# Side-chain replacements in a nanobody against a Roseateles response regulator

The target was a response regulator from unclassified Roseateles: MRKQLLLIESRTDIRSFLRARLEAEDVDILECADAATGEILARSCRPDAVVLDRFMPGPIDGMELCRRIKADPSLWRTRILMLGADQFEDIVIDLAEGADEYLPQSCAPEHVQQQLSAWLEDVPETILDISL

The starting nanobody, numbered sequentially along its chain, was: QVQLQESGGGLVQAGGSLRLSCAASGTLHRPHASGWYRQAPGKEREFVAAILGTGYTLYADSVKGRFTISRDNAKNTVYLQMNSLKPEDTAVYYCAVVDRGPGGGILKRYWGQGTQVTVSS

Backbone model:
Amino acid sequence: MRKQLLLIESRTDIRSFLRARLEAEDVDILECADAATGEILARSCRPDAVVLDRFMPGPIDGMELCRRIKADPSLWRTRILMLGADQFEDIVIDLAEGADEYLPQSCAPEHVQQQLSAWLEDVPETILDISL
Amino acid sequence: QVQLQESGGGLVQAGGSLRLSCAASGTLHRPHASGWYRQAPGKEREFVAAILGTGYTLYADSVKGRFTISRDNAKNTVYLQMNSLKPEDTAVYYCAVVDRGPGGGILKRYWGQGTQVTVSS
Repeated sequence: MRKQLLLIESRTDIRSFLRARLEAEDVDILECADAATGEILARSCRPDAVVLDRFMPGPIDGMELCRRIKADPSLWRTRILMLGADQFEDIVIDLAEGADEYLPQSCAPEHVQQQLSAWLEDVPETILDISL
Repeated sequence: QVQLQESGGGLVQAGGSLRLSCAASGTLHRPHASGWYRQAPGKEREFVAAILGTGYTLYADSVKGRFTISRDNAKNTVYLQMNSLKPEDTAVYYCAVVDRGPGGGILKRYWGQGTQVTVSS
């Protein structure tokens, strides 16, 4: 079964980098640059992983979209990597809203690729947590 | 149920080094971040350094280049290597771990009791 990745990220260079690095893996990659399209794609495609820009323009920011995705029972396996600020207290807030992991937008994009690759090759975390 | 124990604090001369350790007892389910804060007398607690679940590290501007955070996942231990210490680094240092409970549950931040670091001029 092919894994699905959804990139909700307005920065074209980040999307291009991730597509180039992940395209050779057995992964379907969906992209959009805004939260409204991102919400529609998340609900219709039920991706395994989402890269979510914390600071998207428009009426819904990344934190609100993260909360909406995590509140949807049909998206229970969807894991969210939030990209945002480099202030630790902001990171804790986004994790509390449901983000599964977090990276500053200023980080080298290899960090993003490394985290996504780990998720796309792994079993769902809820199964692993049950063993404890 | 998770308890954090800091160690490695003490008195050191300016320019010296200390290595703080923070060991977690009990079960961490999904530790998304670990870090260090400090509080000097009469000041608010301030962020020092953190390491995220992704391995990414963050530092306060005042300690960049002098302090290094690291993690040993096998030991559930976080370290803070503090070099080129200054009197301004004098504070109680607190460890914090941000853990998500079982089944993707509620995020909890645990705090250590603190360890004193005193840098004499």

Every structure and effect on binding here came from a prediction model, so each is presumably a reasonable guess, and none was measured.

## Round 1: G103->P

The first replacement put proline at G103 in the nanobody's CDR3, where glycine had no steady contact with the target. Computed binding went down sharply, and the starting design remained the template. The variant could not be placed with confidence, perhaps because proline restricted a backbone conformation that the loop needed.

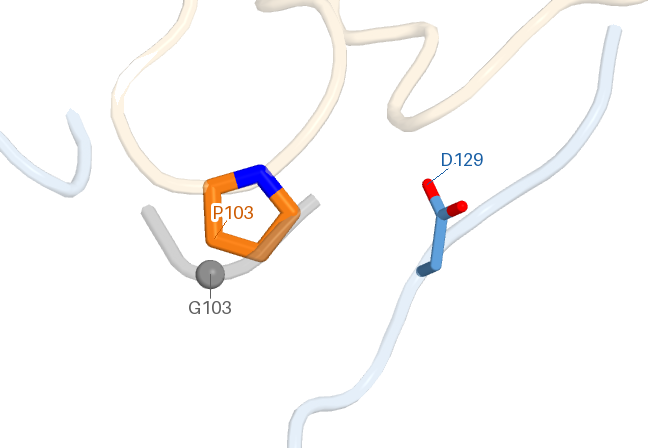
G103->P near target D129, with the old residue in gray, the new one in orange and the target in blue. Only one of the repeated predictions is pictured each time, with dashes for its possible hydrogen bonds; a bond that most other predictions lack is treated as absent in the text.

## Round 2: G103->F

The same glycine became phenylalanine. The ranking was essentially unchanged, and the template kept G103. The ring found no lasting partner on the target, which suggested that there was room for bulk here but little to gain from it.

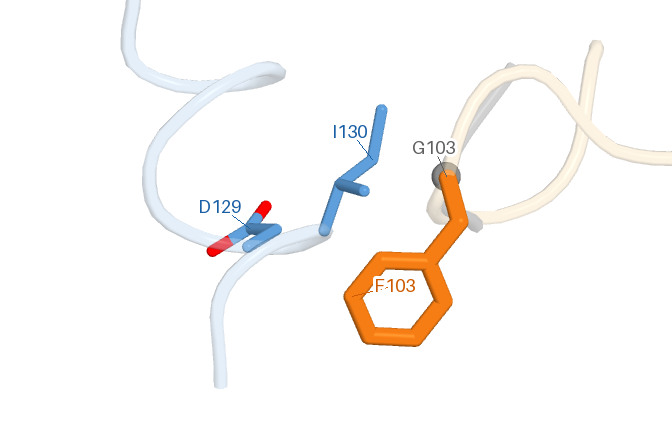
G103->F with target D129 and I130.

## Round 3: L52->K

Lysine replaced CDR2 residue L52, which lay against target F88, I91 and Y102. The predicted loss was large. No reliable pose emerged, probably because burying a charged amine among these hydrophobic side chains was costly.

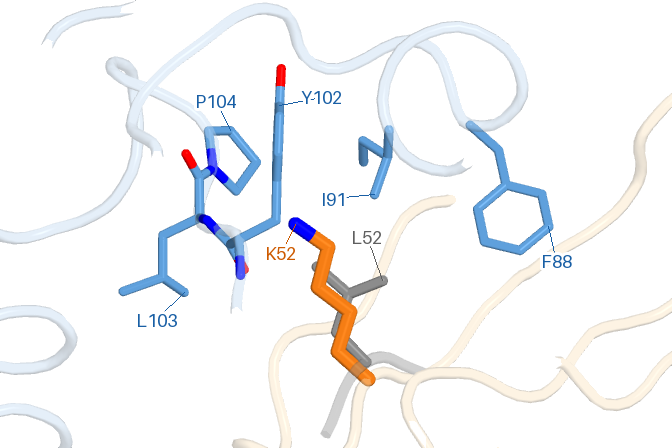
L52->K laid onto the template's pose, beside target F88, I91 and Y102.

## Round 4: P31->I

In CDR1, P31 made no consistent target contact and was changed to isoleucine. The modelled interaction got stronger, and this design became the template. I31 did not engage the target either, although nanobody L58 picked up packing against target F88. Removing the proline may have let the loop settle differently, but no direct contact explained the gain.

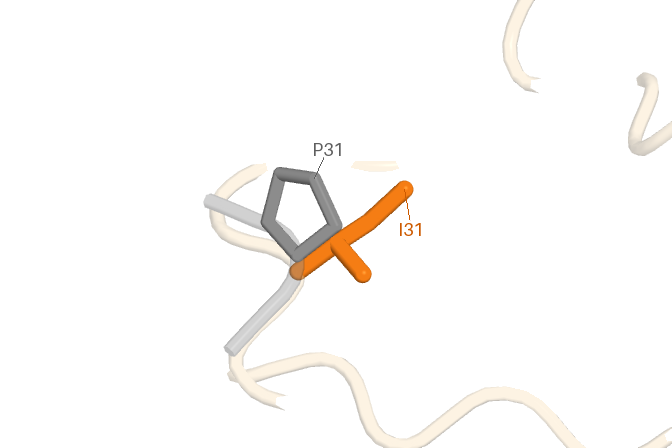
P31->I, with no target residue close enough to be drawn.

## Round 5: L58->F

With I31 carried forward, phenylalanine replaced CDR2 residue L58, which rested on target D86 and F88. The variant ranked far lower than the template. The ring kept both partners and also reached target I91 and P104, while nanobody Y37 lost its packing on F88. The larger side chain may have disturbed how its neighbours fitted around that target ring.

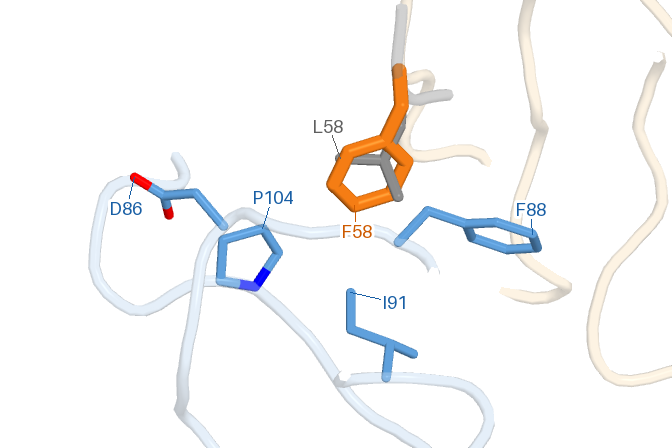
L58->F among target D86, F88, I91 and P104.

## Round 6: Y56->W

Y56 in CDR2, which covered target L103, P104, C107 and H111, was exchanged for tryptophan. Computed binding went down. The indole touched the same residues, so the contacts did not account for the loss; possibly tyrosine's smaller ring matched the patch more closely.

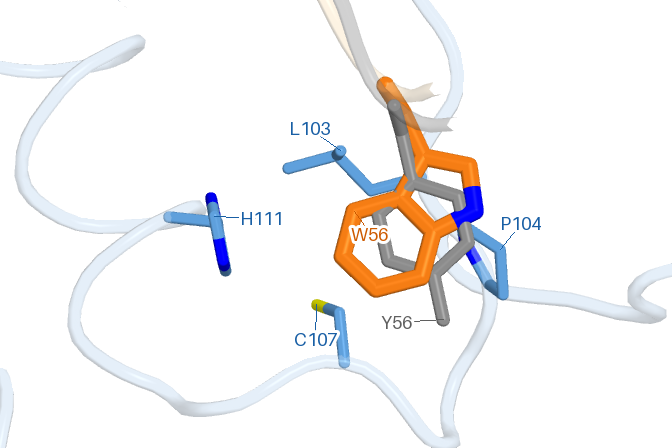
Y56->W against target L103, P104, C107 and H111.

## Round 7: G53->T

Threonine went in at CDR2 residue G53, which only grazed target E101. The modelled interface deteriorated. T53 still just brushed E101, but its neighbours shifted: T54 lost target Q115, Y56 lost target H111, and L58 traded target F88 for I91. A branched residue in place of glycine probably reshaped the loop.

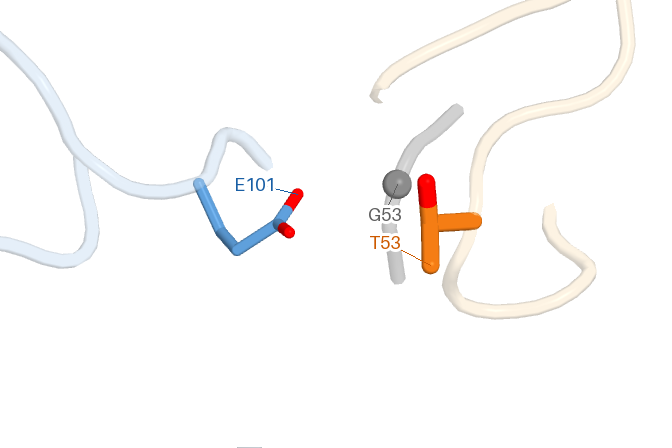
G53->T next to target E101.

## Round 8: T54->F

T54 in CDR2 packed against target E101, L103 and Q115 and hydrogen-bonded to the backbone of Y102. Replacing it with phenylalanine brought a large predicted loss. The model no longer settled on a bound arrangement. Phenylalanine has no hydroxyl to offer the target backbone, and it was probably too large for the site.

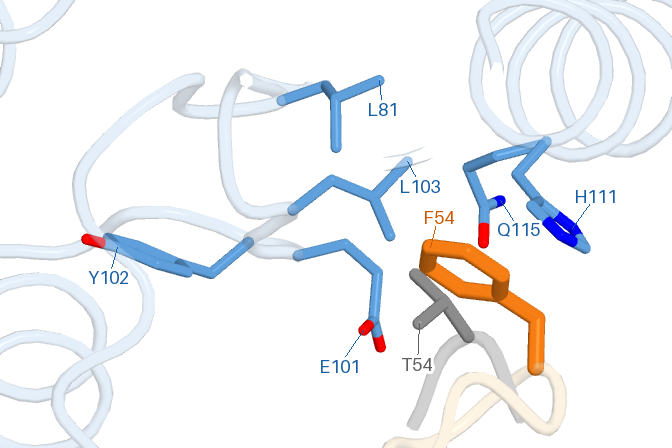
T54->F with target E101, Y102, L103 and Q115 among the residues drawn.

## Round 9: L58->K

Nanobody L58, in contact with target D86 and F88, was next changed to lysine. The modelled interaction got much weaker, and no trustworthy pose remained. Lysine could in principle have paired with D86, but leucine's nonpolar fit beside F88 seemed to matter more.

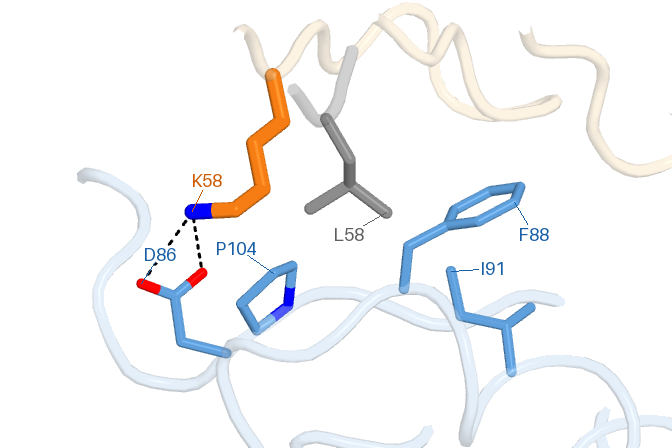
L58->K near target D86, F88, I91 and P104.

## Round 10: L58->I

Isoleucine took the place of the same leucine over target D86 and F88. Computed binding fell steeply, leaving the nanobody's placement uncertain. The two isomers share size and hydrophobic character but branch at different carbons, so the result pointed to a requirement for shape.

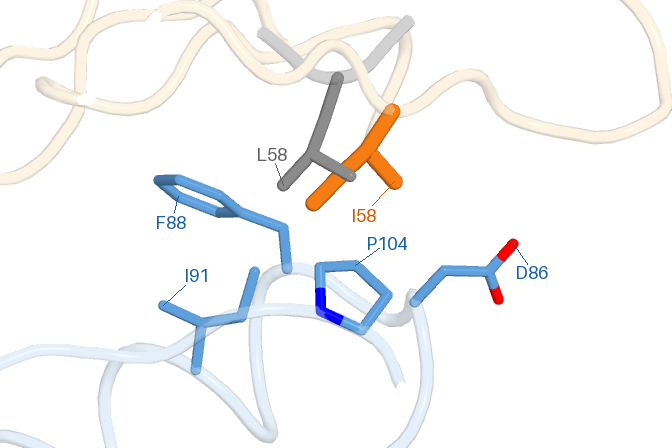
L58->I with target D86, F88, I91 and P104.

## Round 11: T54->Y

Tyrosine replaced nanobody T54, which touched target E101, L103 and Q115 and bonded to the Y102 backbone. This design ranked far below the template and had no dependable pose. A hydroxyl at the far end of a ring presumably could not stand in for one held close to the main chain, and bulk was a likely problem for both aromatics.

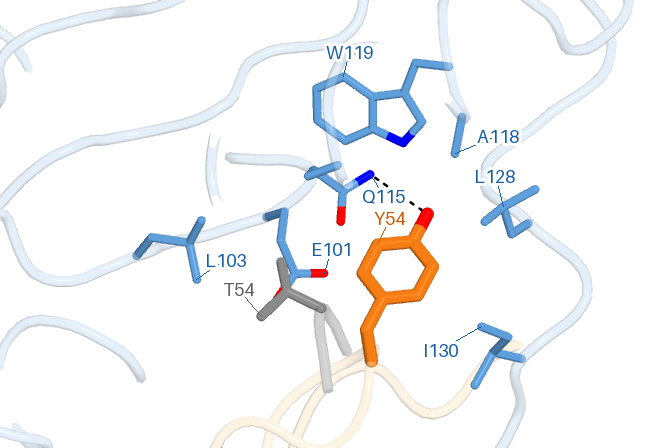
T54->Y with target E101, L103, Q115, A118, W119, L128 and I130.

## Round 12: L107->K

In CDR3, L107 leaned on target helix residues L95 and A96 and was changed to lysine. The modelled interface deteriorated badly. K107 retained that packing and hydrogen-bonded to the L95 backbone, and nanobody V98 gained contact with target V92. However, nanobody R100 lost its own bond to the L95 backbone. The lysine may simply have displaced R100 while bringing charge onto a nonpolar surface.

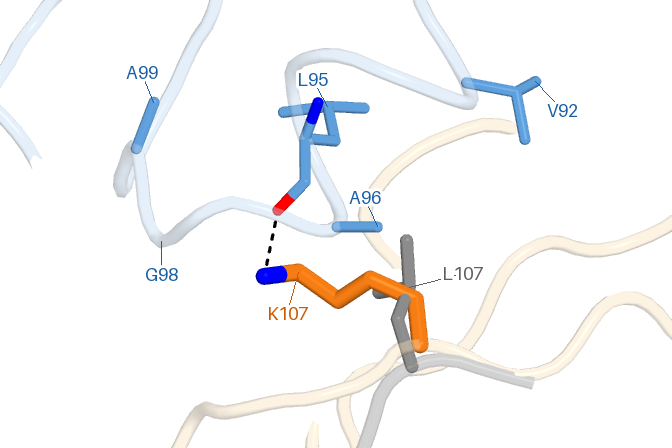
L107->K alongside target V92, L95, A96, G98 and A99.

## Round 13: L58->Y

Nanobody L58, the partner of target D86 and F88, became tyrosine. A large predicted loss followed, with no convincing complex to inspect. As with phenylalanine, an aromatic ring probably fitted poorly in a space that suited leucine.

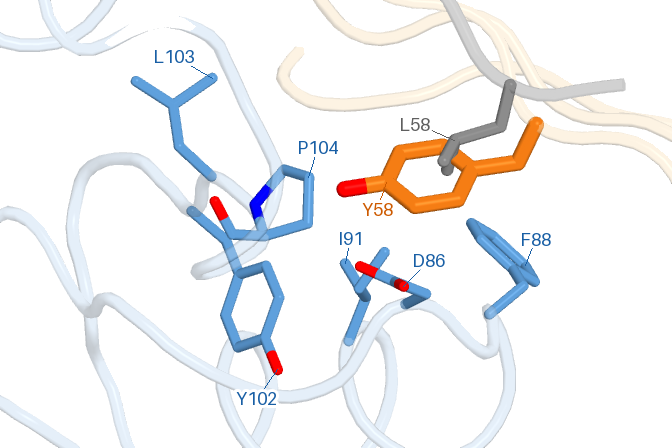
L58->Y with target D86, F88, I91, Y102, L103 and P104.

## Round 14: L52->D

Aspartate was substituted for nanobody L52, which in this template sat on target F88 and I91. Computed binding dropped a long way, and the pose became unreliable. A short, charged side chain would likely give up hydrophobic packing and also pay to shed its water.

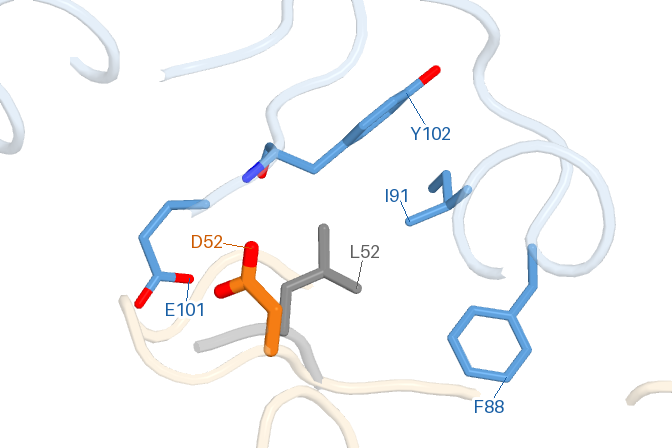
L52->D laid onto the template's pose, near target F88, I91, E101 and Y102.

## Round 15: Y56->R

Arginine replaced nanobody Y56 over target L103, P104, C107 and H111. The modelled interaction became far weaker, and the nanobody could not be positioned reliably. Since tryptophan had cost less, this largely nonpolar patch seemed to prefer an aromatic ring to a flexible, charged chain.

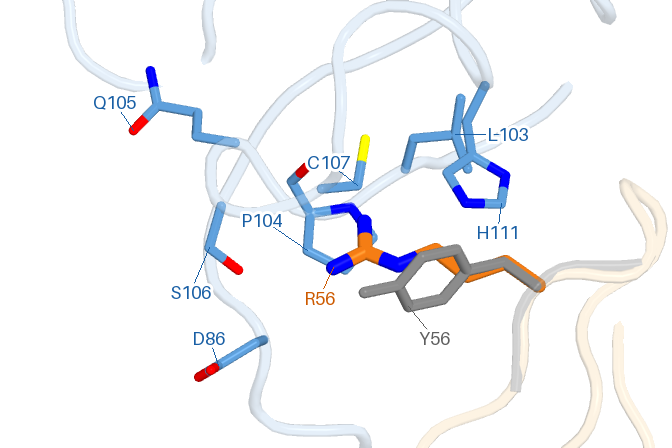
Y56->R laid onto the template's pose, with target residues including L103, P104, C107 and H111.

## Round 16: L52->W

Nanobody L52, against target F88 and I91, was changed to tryptophan. The variant ranked much lower, with no well-defined binding mode. Hydrophobic character alone was apparently insufficient, and the indole may have been too bulky.

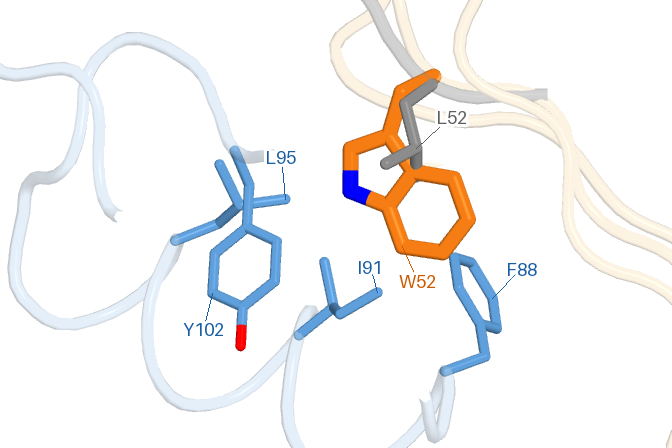
L52->W laid onto the template's pose, among target F88, I91, L95 and Y102.

## Round 17: L52->M

Methionine was tried for the same leucine beside target F88 and I91. The result was a large predicted loss, and the model gave no secure pose. Methionine is nonpolar and close to leucine in size, so together with lysine, aspartate and tryptophan it suggested that this site depended on leucine's branched shape.

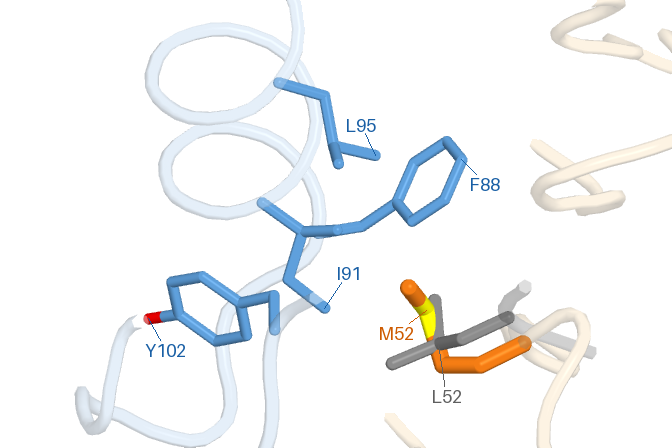
L52->M with target F88, I91, L95 and Y102.

## Round 18: H32->L

Leucine replaced CDR1 residue H32, which packed against target L95 and D100 and hydrogen-bonded to the D100 backbone. Computed binding went up, and the variant became the template. L32 kept only the contact with L95. Elsewhere, nanobody R100 gained packing on target G98, and nanobody L58 lost target D86. A nonpolar partner for L95 may have been worth more than the hydrogen bond.

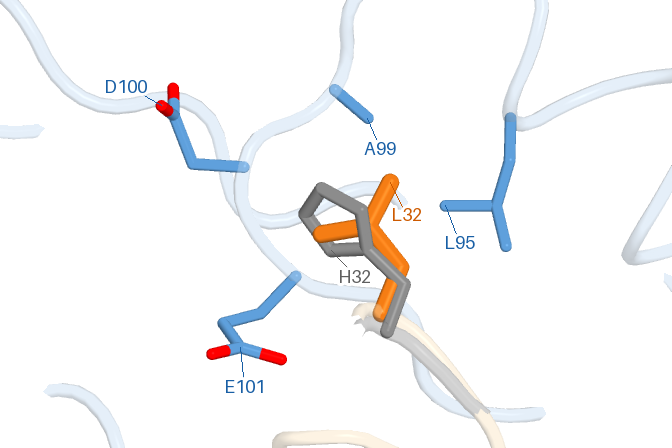
H32->L near target L95, A99, D100 and E101.

## What the predictions favor against this target

The best design carried P31->I + H32->L and ranked far higher than the start, with a moderately confident predicted interface.

Its sequence was: QVQLQESGGGLVQAGGSLRLSCAASGTLHRILASGWYRQAPGKEREFVAAILGTGYTLYADSVKGRFTISRDNAKNTVYLQMNSLKPEDTAVYYCAVVDRGPGGGILKRYWGQGTQVTVSS

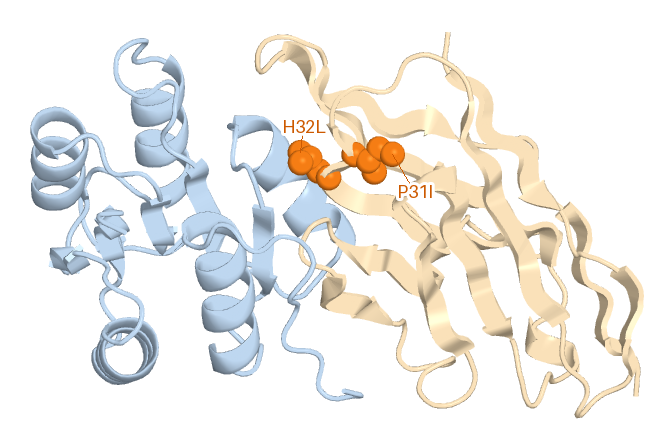
The final complex, with the target in pale blue, the nanobody in pale orange and the side chains from P31->I + H32->L as orange spheres.

The predictions favored a closely fitted hydrophobic surround for target F88, supplied by nanobody A33, Y37, F47, A50, L52 and L58. Leucine was preferred at both 52 and 58, where charged, aromatic and even conservative replacements brought large predicted losses. Along the target strand from E101 to P104, the model favored glycine at nanobody position 53, a small hydrogen-bonding threonine at 54 and tyrosine at 56.

Around target L95, it favored nonpolar side chains at nanobody positions 32 and 107, with R100 bonded to the target backbone. Target E89 formed a salt bridge with nanobody R109 and a hydrogen bond with Y37, although neither position was varied. Away from direct contact, isoleucine ranked above proline at nanobody position 31.

The changes to avoid, by these predictions, were charge on the hydrophobic patches, extra bulk or altered branching in CDR2, and proline at position 103 of CDR3.